Engineer: The target is 7,8-dihydroneopterin aldolase from the Bacteroidota/Chlorobiota group: MGTVALEGIEIFAYHGTSDEEQKIGNKFSIDVTIQTDFLEAARLDRLRDTVNYEVVYKVVVEVMSKPSRLLEHIAYNIIEGLRATYPNVESIEVSVSKFNPPVGGVCARSRITMKG

The starting antibody Fv, with its heavy (H:) and light (L:) chains each numbered sequentially, is: VH: EVQLLESGGGLVQPGGSLRLSCAASGFTVSNYYMNWVRQAPGKGLEWVSSIDAIGGTTYYADSLKGRFTISRDNSKNTLYLQMNSLRAEDTAVYYCAREEYFRDTIWGQGTLVTVSS VL: QSVLTQPPSASGTPGQRVTISCTGTSSDLGGNTVVSWYQQLPGTAPKLLIYGNNRRPSGVPNRFSGSKSGTSASLAISGLRSEDFADYYCGTTDLILDIKVFGGGTRLEIK

Computed backbone of the complex, before any changes:
């Protein structure tokens, strides 16, 4: 059992709880960590037998292209898309961060983390 | 509510060209992975081409590379397939199909292309 | 040369269970490759029945089920009904090349 991770994916996107926030857009960071067995891929040097992080990136980009109100909804959709692609992985953990969130003061980021 | 409507099929001579359209309603085309799939009369399904969400990276079946071009026009919410140097074996019903996160697939009703002298 | 092999036909009687197979090579169906199943009723466009090997989209009855083991995948239909007369296709996406492959199709007849 091992871990495949794609971390620090930065995307400008149009998510937010208000119409104004969705119109302006913001920068987001996404981290994906997948626990899976890739011993065979590692032994045989075979991309087809492990999680392809280029595919993970494509799922993230597709989810981020559709405005959502909640960071939780973004994480949920990433997990659902990755599970549909890699149904047999042990677990999927997704963190979604919004930089400089509009919370009425100075805050570097808000973040949610979801496991599926 | 979500619908895909293909058009532009018809009779064309070998060596000719044709552009198929797929008008989408109920969703924004550029937010989805979009496909063309064809089915020759009495035969099975054959993937033709795809275009991914946002970035618009395009993919083609090896046998069709160089002759067909997938594209989209976001202002018209429409997917296209430009078909050049047509051959008799390109005769088929052409479907457009939408995918979401490599899972849900919504198909149009298809448009017939006949390549014949 | 990607090939998914299905039996050309299958049959059953109302209320019974049938299974349609889809087999391929290790490169076509092995590893992390996932299988989708499509139903095509006579004269209509295909419709998705199963994705991610065994997941059903909303609106597909639970009498349709899918599985994958090794280089073989199966669609099972329980409680057969006359409206299940259709062609059924398995399909995969090559996640490295981003190409799609379909099986040759199976015509299911309800007797």
């Amino acid at each position: 059992m091992g871990t495949v991770a794609l971390e620090g994916i930065e995307i400008f996107a149009y998510h937010g709880t208000s119409d104004e926030e969705q119109k302006i857009g913001n920068k987001f960071s996404i981290d994906v960590t997948i626990q899976t067995d890739f011993l065979e891929a590692a032994r045989l040097d075979r991309l087809r037998d492990t999680v392809n992080y280029e595919v993970v990136y494509k799922v993230v980009v597709e989810v981020m292209s559709k405005p959502s109100r909640l960071l939780e909804h973004i994480a949920y959709n990433i997990i659902e898309g990755l599970r549909a692609t890699y149904p047999n992985v042990e677990s999927i953990e997704v963190s979604v961060s919004k930089f400089n969130p509009p919370v009425g003061g100075v805050c570097a980021r808000s973040r949610i983390t979801m496991k599926g | 509510e979500v619908q895909l409507l293909e058009s532009g099929g018809g009779l064309v001579q070998p060596g000719g060209s044709l552009r198929l359209s797929c008008a989408a309603s109920g969703f924004t085309v550029s937010n989805y992975y979009m496909n063309w799939v064809r089915q020759a009369p009495g035969k099975g399904l054959e993937w033709v081409s795809s275009i991914d969400a946002i970035g618009g990276t395009t993919y083609y079946a090896d046998s069709l590379k160089g002759r067909f071009t997938i594209s989209r026009d976001n202002s018209k919410n429409t997917l296209y397939l430009q078909m050049n140097s047509l051959r008799a074996e390109d005769t088929a019903v052409y479907y457009c199909a939408r995918e979401e996160y490599f899972r849900d697939t919504i198909w149009g009703q298809g448009t017939l292309v006949t390549v014949s002298s | 040369q990607s090939v998914l092999t299905q039996p050309p036909s299958a049959s059953g009687t109302p209320g019974q269970r049938v299974t349609i197979s889809c087999t391929g090579t290790s490169s076509d169906l092995g590893g992390n490759t996932v299988v989708s199943w499509y139903q095509q009723l006579p004269g209509t466009a295909p419709k998705l029945l199963i994705y991610g090997n065994n997941r059903r989209p909303s609106g597909v009855p639970n009498r349709f089920s899918g599985s994958k083991s090794g280089t073989s995948a199966s669609l099972a239909i329980s409680g057969l009904r006359s409206e299940d007369f259709a062609d059924y296709y398995c399909g995969t996406t090559d996640l490295i090349l981003d190409i799609k492959v379909f099986g040759g199709g199976t015509r299911l007849e309800i007797k």

Analyst: Every structure and every effect on binding here comes from computation, not experiment.

Engineer: Is binding gained or reduced with L:G31N, L:V34I and L:G52S?

Analyst: Sharply reduced, by prediction. In the starting design, our reference, L:V34 rests on target P87, while the glycines graze R48, D49, A84 and P87. The variant has no reliable pose. All three side chains grow, so crowding is plausible.

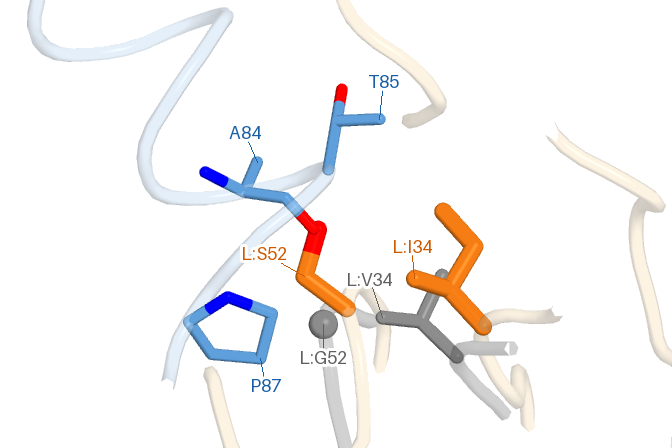
L:V34I and L:G52S overlaid on the reference pose near A84, T85 and P87, with old side chains gray, new ones orange and target residues blue. Throughout, dashed lines are the polar contacts of just the one model drawn; only those that persist from model to model count as bonds in the text.

Engineer: How do H:Y101W and L:N32Q change binding?

Analyst: They erode predicted binding. H:Y101 touches target E62, V63, N77 and G81 and hydrogen-bonds to K66. Tryptophan keeps only E62 of these, shifting toward V55 and V59, perhaps because it is too bulky. L:Q32 loses a hydrogen bond to the T50 backbone.

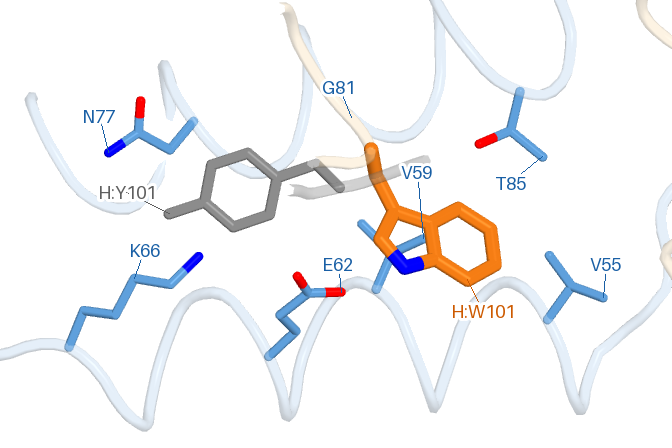
H:Y101W among target V55, V59, E62, K66, N77 and G81.

Engineer: Is binding worse or better with L:D94S and L:L95W?

Analyst: Far worse in the model. Serine cannot reproduce L:D94's salt bridge to target R48, and tryptophan may not fit where L:L95 meets T85 and Y86. With no trustworthy pose, both explanations are inferences.

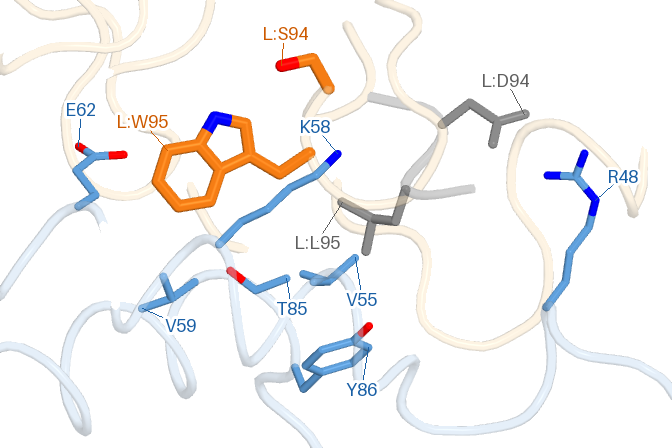
L:L95W and L:D94S overlaid on the reference pose near target R48, V55, T85 and Y86.

Engineer: What's the likely effect of H:I54L, L:G52L and L:R55K?

Analyst: Likely a loss in binding. In the reference, H:I54 touches target S65, L:G52 skims A84 and P87, and L:R55 pairs with E80. The variant's placement is uncertain, so the cause stays open.

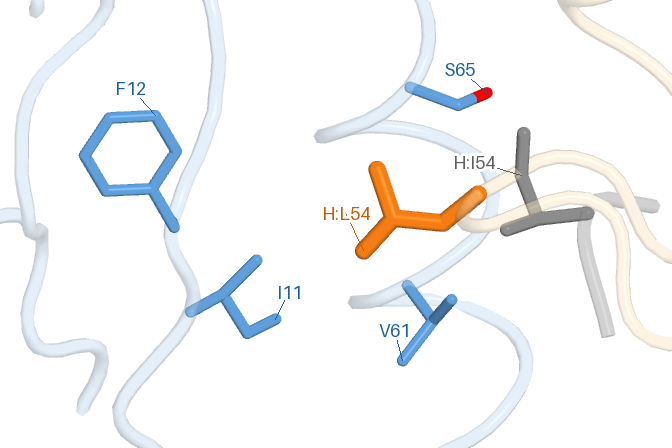
H:I54L near target I11, F12, V61 and S65.

Engineer: I'm deciding whether to order H:N31G with H:Y101F and L:V34A. Does it bind better or worse than the reference?

Analyst: Better, as predicted, and it becomes the reference. H:F101 gives up target K66 and N77 but adds V59, keeping E62, V63, G81 and the backbone hydrogen bond to E62. A nonpolar ring may suit those valines. L:A34 still reaches P87, and H:G31 remains peripheral. No single mutation can take the credit.

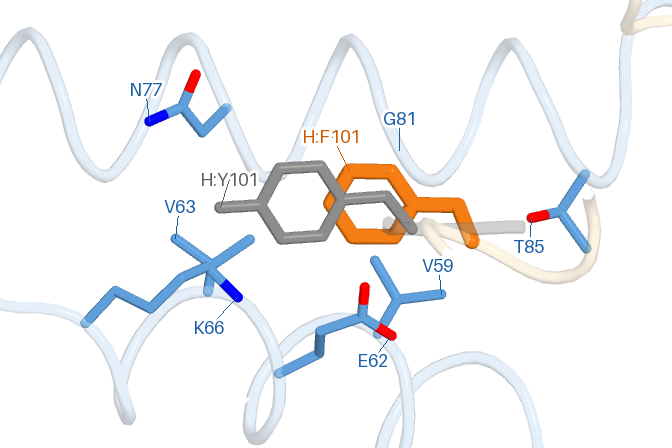
H:Y101F among target V59, E62, V63, K66, N77 and G81.

Engineer: Do H:F102Y and L:N32L strengthen or weaken the complex?

Analyst: Neither, by prediction, so the reference stays. H:Y102 keeps target V55 and T85. L:L32 trades the hydrogen bond to T50 for packing against T50 and V51, while H:F101 loses its bond to E62. Gains and losses may cancel.

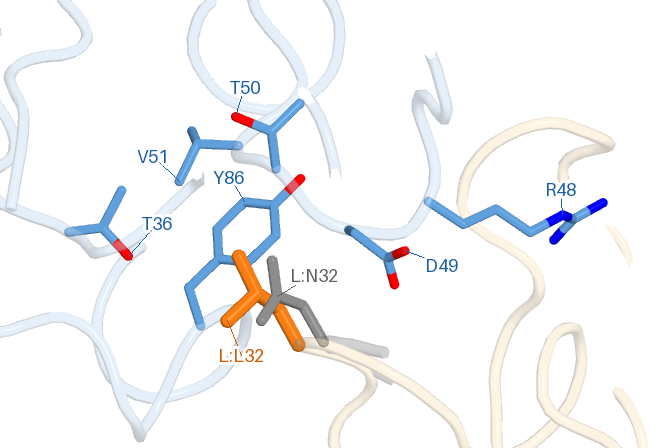
L:N32L near target R48, T50, V51 and Y86.

Engineer: Is binding gained or reduced with L:D94L and L:L95I?

Analyst: Predicted binding is reduced. Uncharged L:L94 forfeits the bridge to target R48. L:I95 gains a backbone hydrogen bond to K58 but leaves Y86. L:I96 also comes away from L47 and R48, and L:A34 from P87, suggesting a wider loosening.

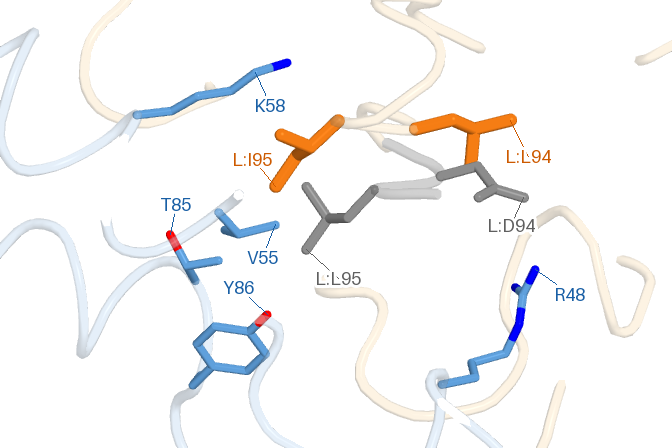
L:L95I and L:D94L near target R48, V55, K58 and Y86.

Engineer: What do H:F101Y, L:R55E and L:I96Y do to binding?

Analyst: They erode it severely in the model. H:Y101 keeps phenylalanine's contacts. L:E55 ends a like-charge encounter with target R83 but holds nothing itself. L:Y96 gains hydrogen bonds to the L47 and T50 backbones, while L:N32 loses its bond to T50. These contacts don't explain so large a drop.

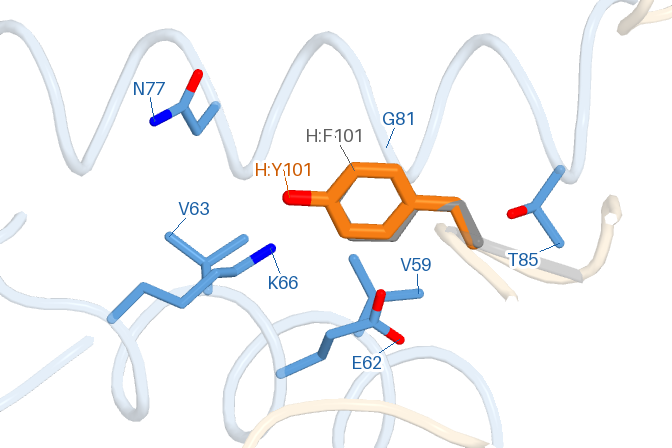
H:F101Y among target V59, E62, V63 and G81.

Engineer: Is binding worse or better with L:G31N and L:G52Y?

Analyst: Much worse, computationally, with no dependable pose. Both glycines lie at the target surface, L:G31 by R48 and D49, L:G52 by A84 and P87. Added bulk or lost backbone freedom could be responsible.

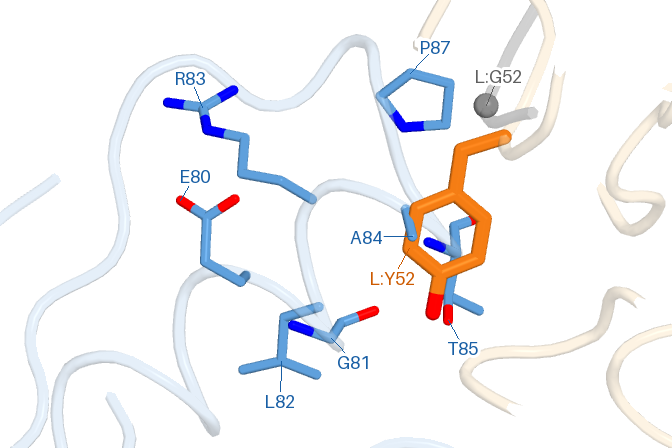
L:G52Y overlaid on the reference pose near target E80, R83, A84 and P87.

Engineer: What's the likely effect of H:T28I, H:A53L and H:F102Y?

Analyst: Likely a gain, making this the reference. H:L53 reaches target E62, which alanine did not, and H:Y102 retains V55 and T85. Position H:28 has no stable contact either way. Leucine's added packing is a plausible contributor, though it isn't isolated.

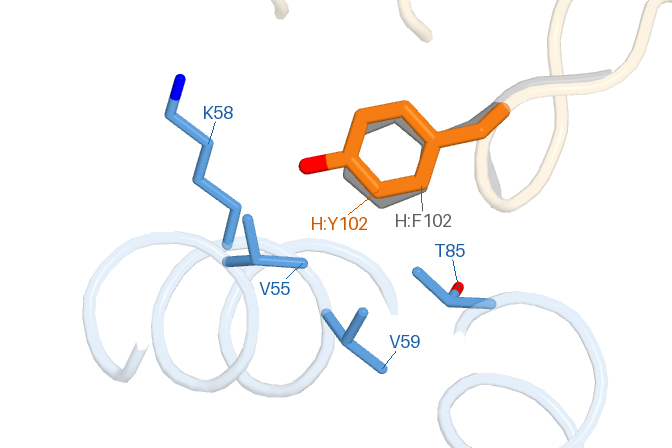
H:F102Y near target V55, K58, V59 and T85.

Engineer: Before I order H:Y33R with H:L53E and L:Y51M, does it bind better or worse?

Analyst: Predicted binding drops steeply. Packing gives way to like charges twice, with H:R33 beside target K58 and H:E53 beside E62. L:M51 loses tyrosine's contact with A84, and hydrogen bonds to K66 and T50 disappear. Repulsion probably helps outweigh new bonds from H:D52 to K58 and H:R103 to A84.

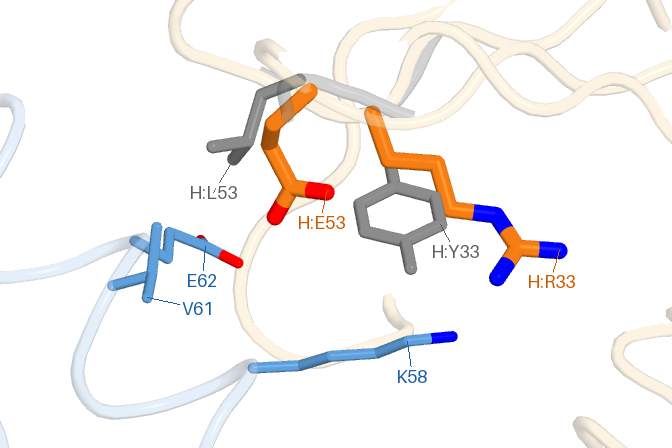
H:L53E and H:Y33R near target K58, V61 and E62.

Engineer: Do H:I54L, H:F101S and L:N32S strengthen or weaken the complex?

Analyst: They weaken the modelled complex. H:L54 adds target Y57 and K58 to its V61 contact, but H:S101 no longer covers V59 and V63. L:S32 loses the T50 hydrogen bond and only brushes Y86. Both serines seem too small to fill their sites.

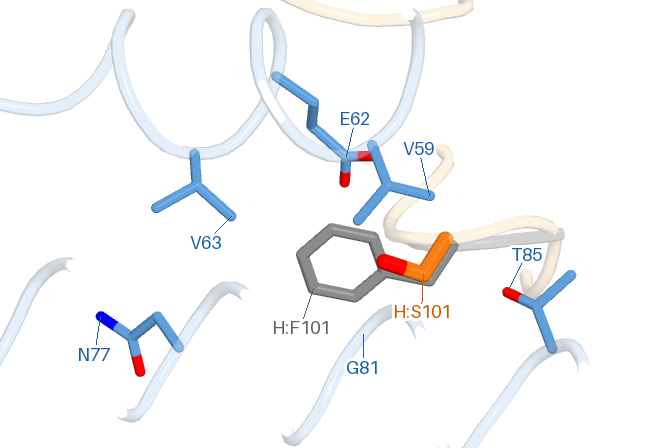
H:F101S among target V59, E62, V63 and G81.

Engineer: Is binding gained or reduced with L:N32I, L:A34M and L:I96Y?

Analyst: Reduced, according to the prediction. L:I32 touches target T50 but cannot make asparagine's hydrogen bond. L:M34 adds T85, and L:Y96 keeps L47 and R48. Leucine at L:32 lost that bond in a neutral variant, so the cause is unclear.

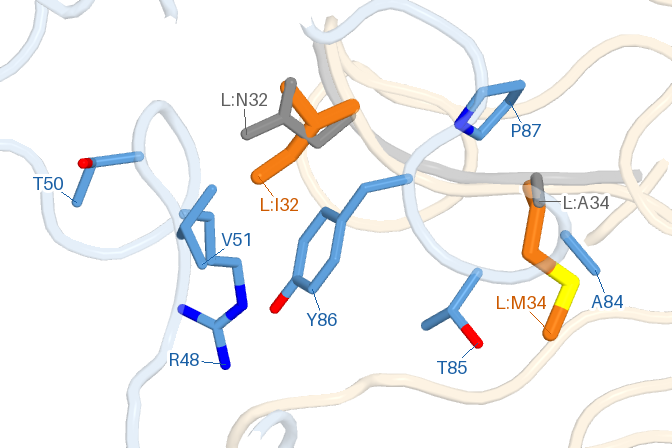
L:N32I and L:A34M near target T50, T85, Y86 and P87.

Engineer: How do H:R103T and L:G31P change binding?

Analyst: They boost predicted binding, and the reference takes both. H:T103 gives up only a faint contact with target A84. L:P31 gains a backbone hydrogen bond to N88, and L:N32 moves its hydrogen bonding from T50 to the R48 and D49 backbones. Proline may hold the loop in a useful shape, though threonine could contribute too.

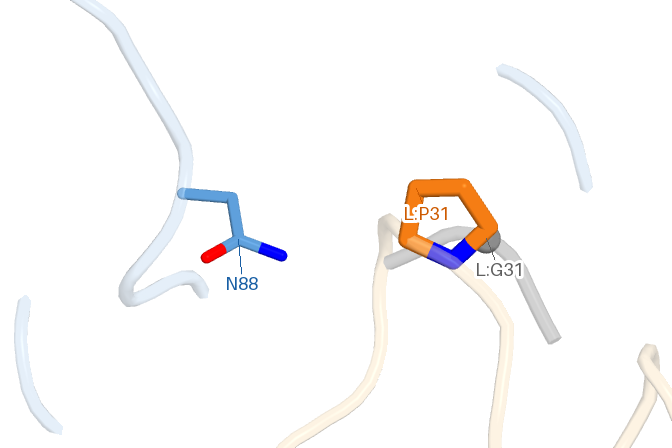
L:G31P beside target N88.

Engineer: Is binding worse or better with L:Y51L, L:G52R and L:D94N?

Analyst: Far worse, as modelled. L:R52 gains a salt bridge to target E80 and packs against R83 and A84, but L:L51 leaves A84 and neutral L:N94 loses the R48 bridge. L:S27 and L:N32 also let go of R48. A new hydrogen bond from L:S26 to R48 apparently cannot compensate.

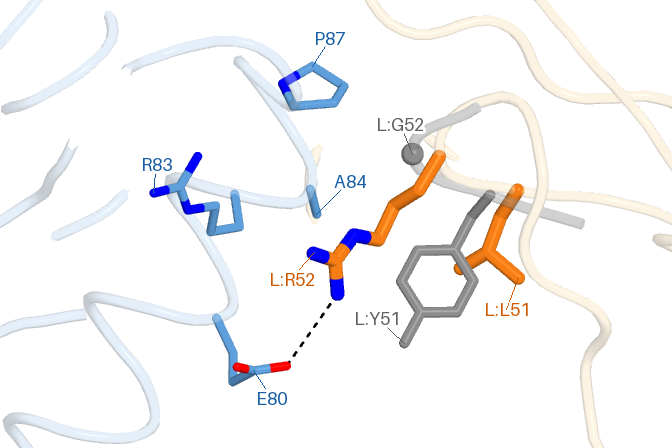
L:G52R and L:Y51L near target E80, R83, A84 and P87.

Engineer: Which design is best overall?

Analyst: The one carrying H:T28I, H:N31G, H:A53L, H:Y101F, H:F102Y, H:R103T, L:G31P and L:V34A. It is predicted to bind far better than the start, with a confidently modelled interface: VH: EVQLLESGGGLVQPGGSLRLSCAASGFIVSGYYMNWVRQAPGKGLEWVSSIDLIGGTTYYADSLKGRFTISRDNSKNTLYLQMNSLRAEDTAVYYCAREEFYTDTIWGQGTLVTVSS VL: QSVLTQPPSASGTPGQRVTISCTGTSSDLGPNTAVSWYQQLPGTAPKLLIYGNNRRPSGVPNRFSGSKSGTSASLAISGLRSEDFADYYCGTTDLILDIKVFGGGTRLEIK

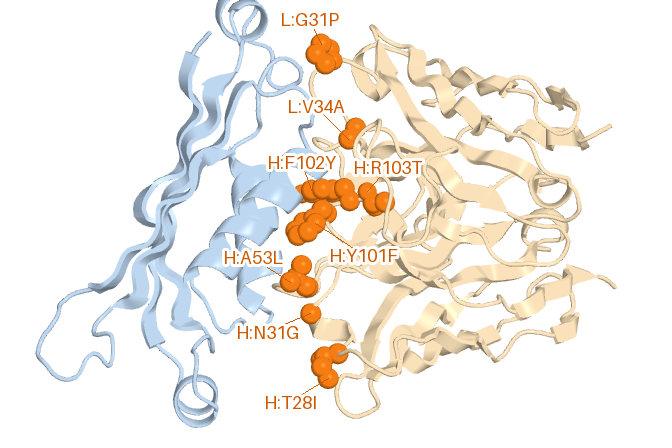
The final complex, with the target pale blue, the binder pale orange and side chains that differ from the start as orange spheres.

Engineer: What does this target want from a binder?

Analyst: The predictions favor nonpolar cover on its helices: phenylalanine at H:101 against V59, E62, V63 and G81, an aromatic at H:102 against V55 and T85, leucine at H:53 on E62, and tyrosine at L:51 on A84. Along the loops, they favor proline at L:31 by N88, asparagine at L:32 bonding to backbone, small alanine at L:34 on P87, and L:L95 and L:I96 on Y86 and L47. Complementary charges complete the interface: L:D94 with R48, L:D98 with K58, and L:R55 with E80.

They disfavor like charges beside K58 or E62, and tryptophan or serine at H:101. Every variant that replaces L:G52 or L:D94 also fares worse. Since mutations always come in groups, these preferences are inferences about each position.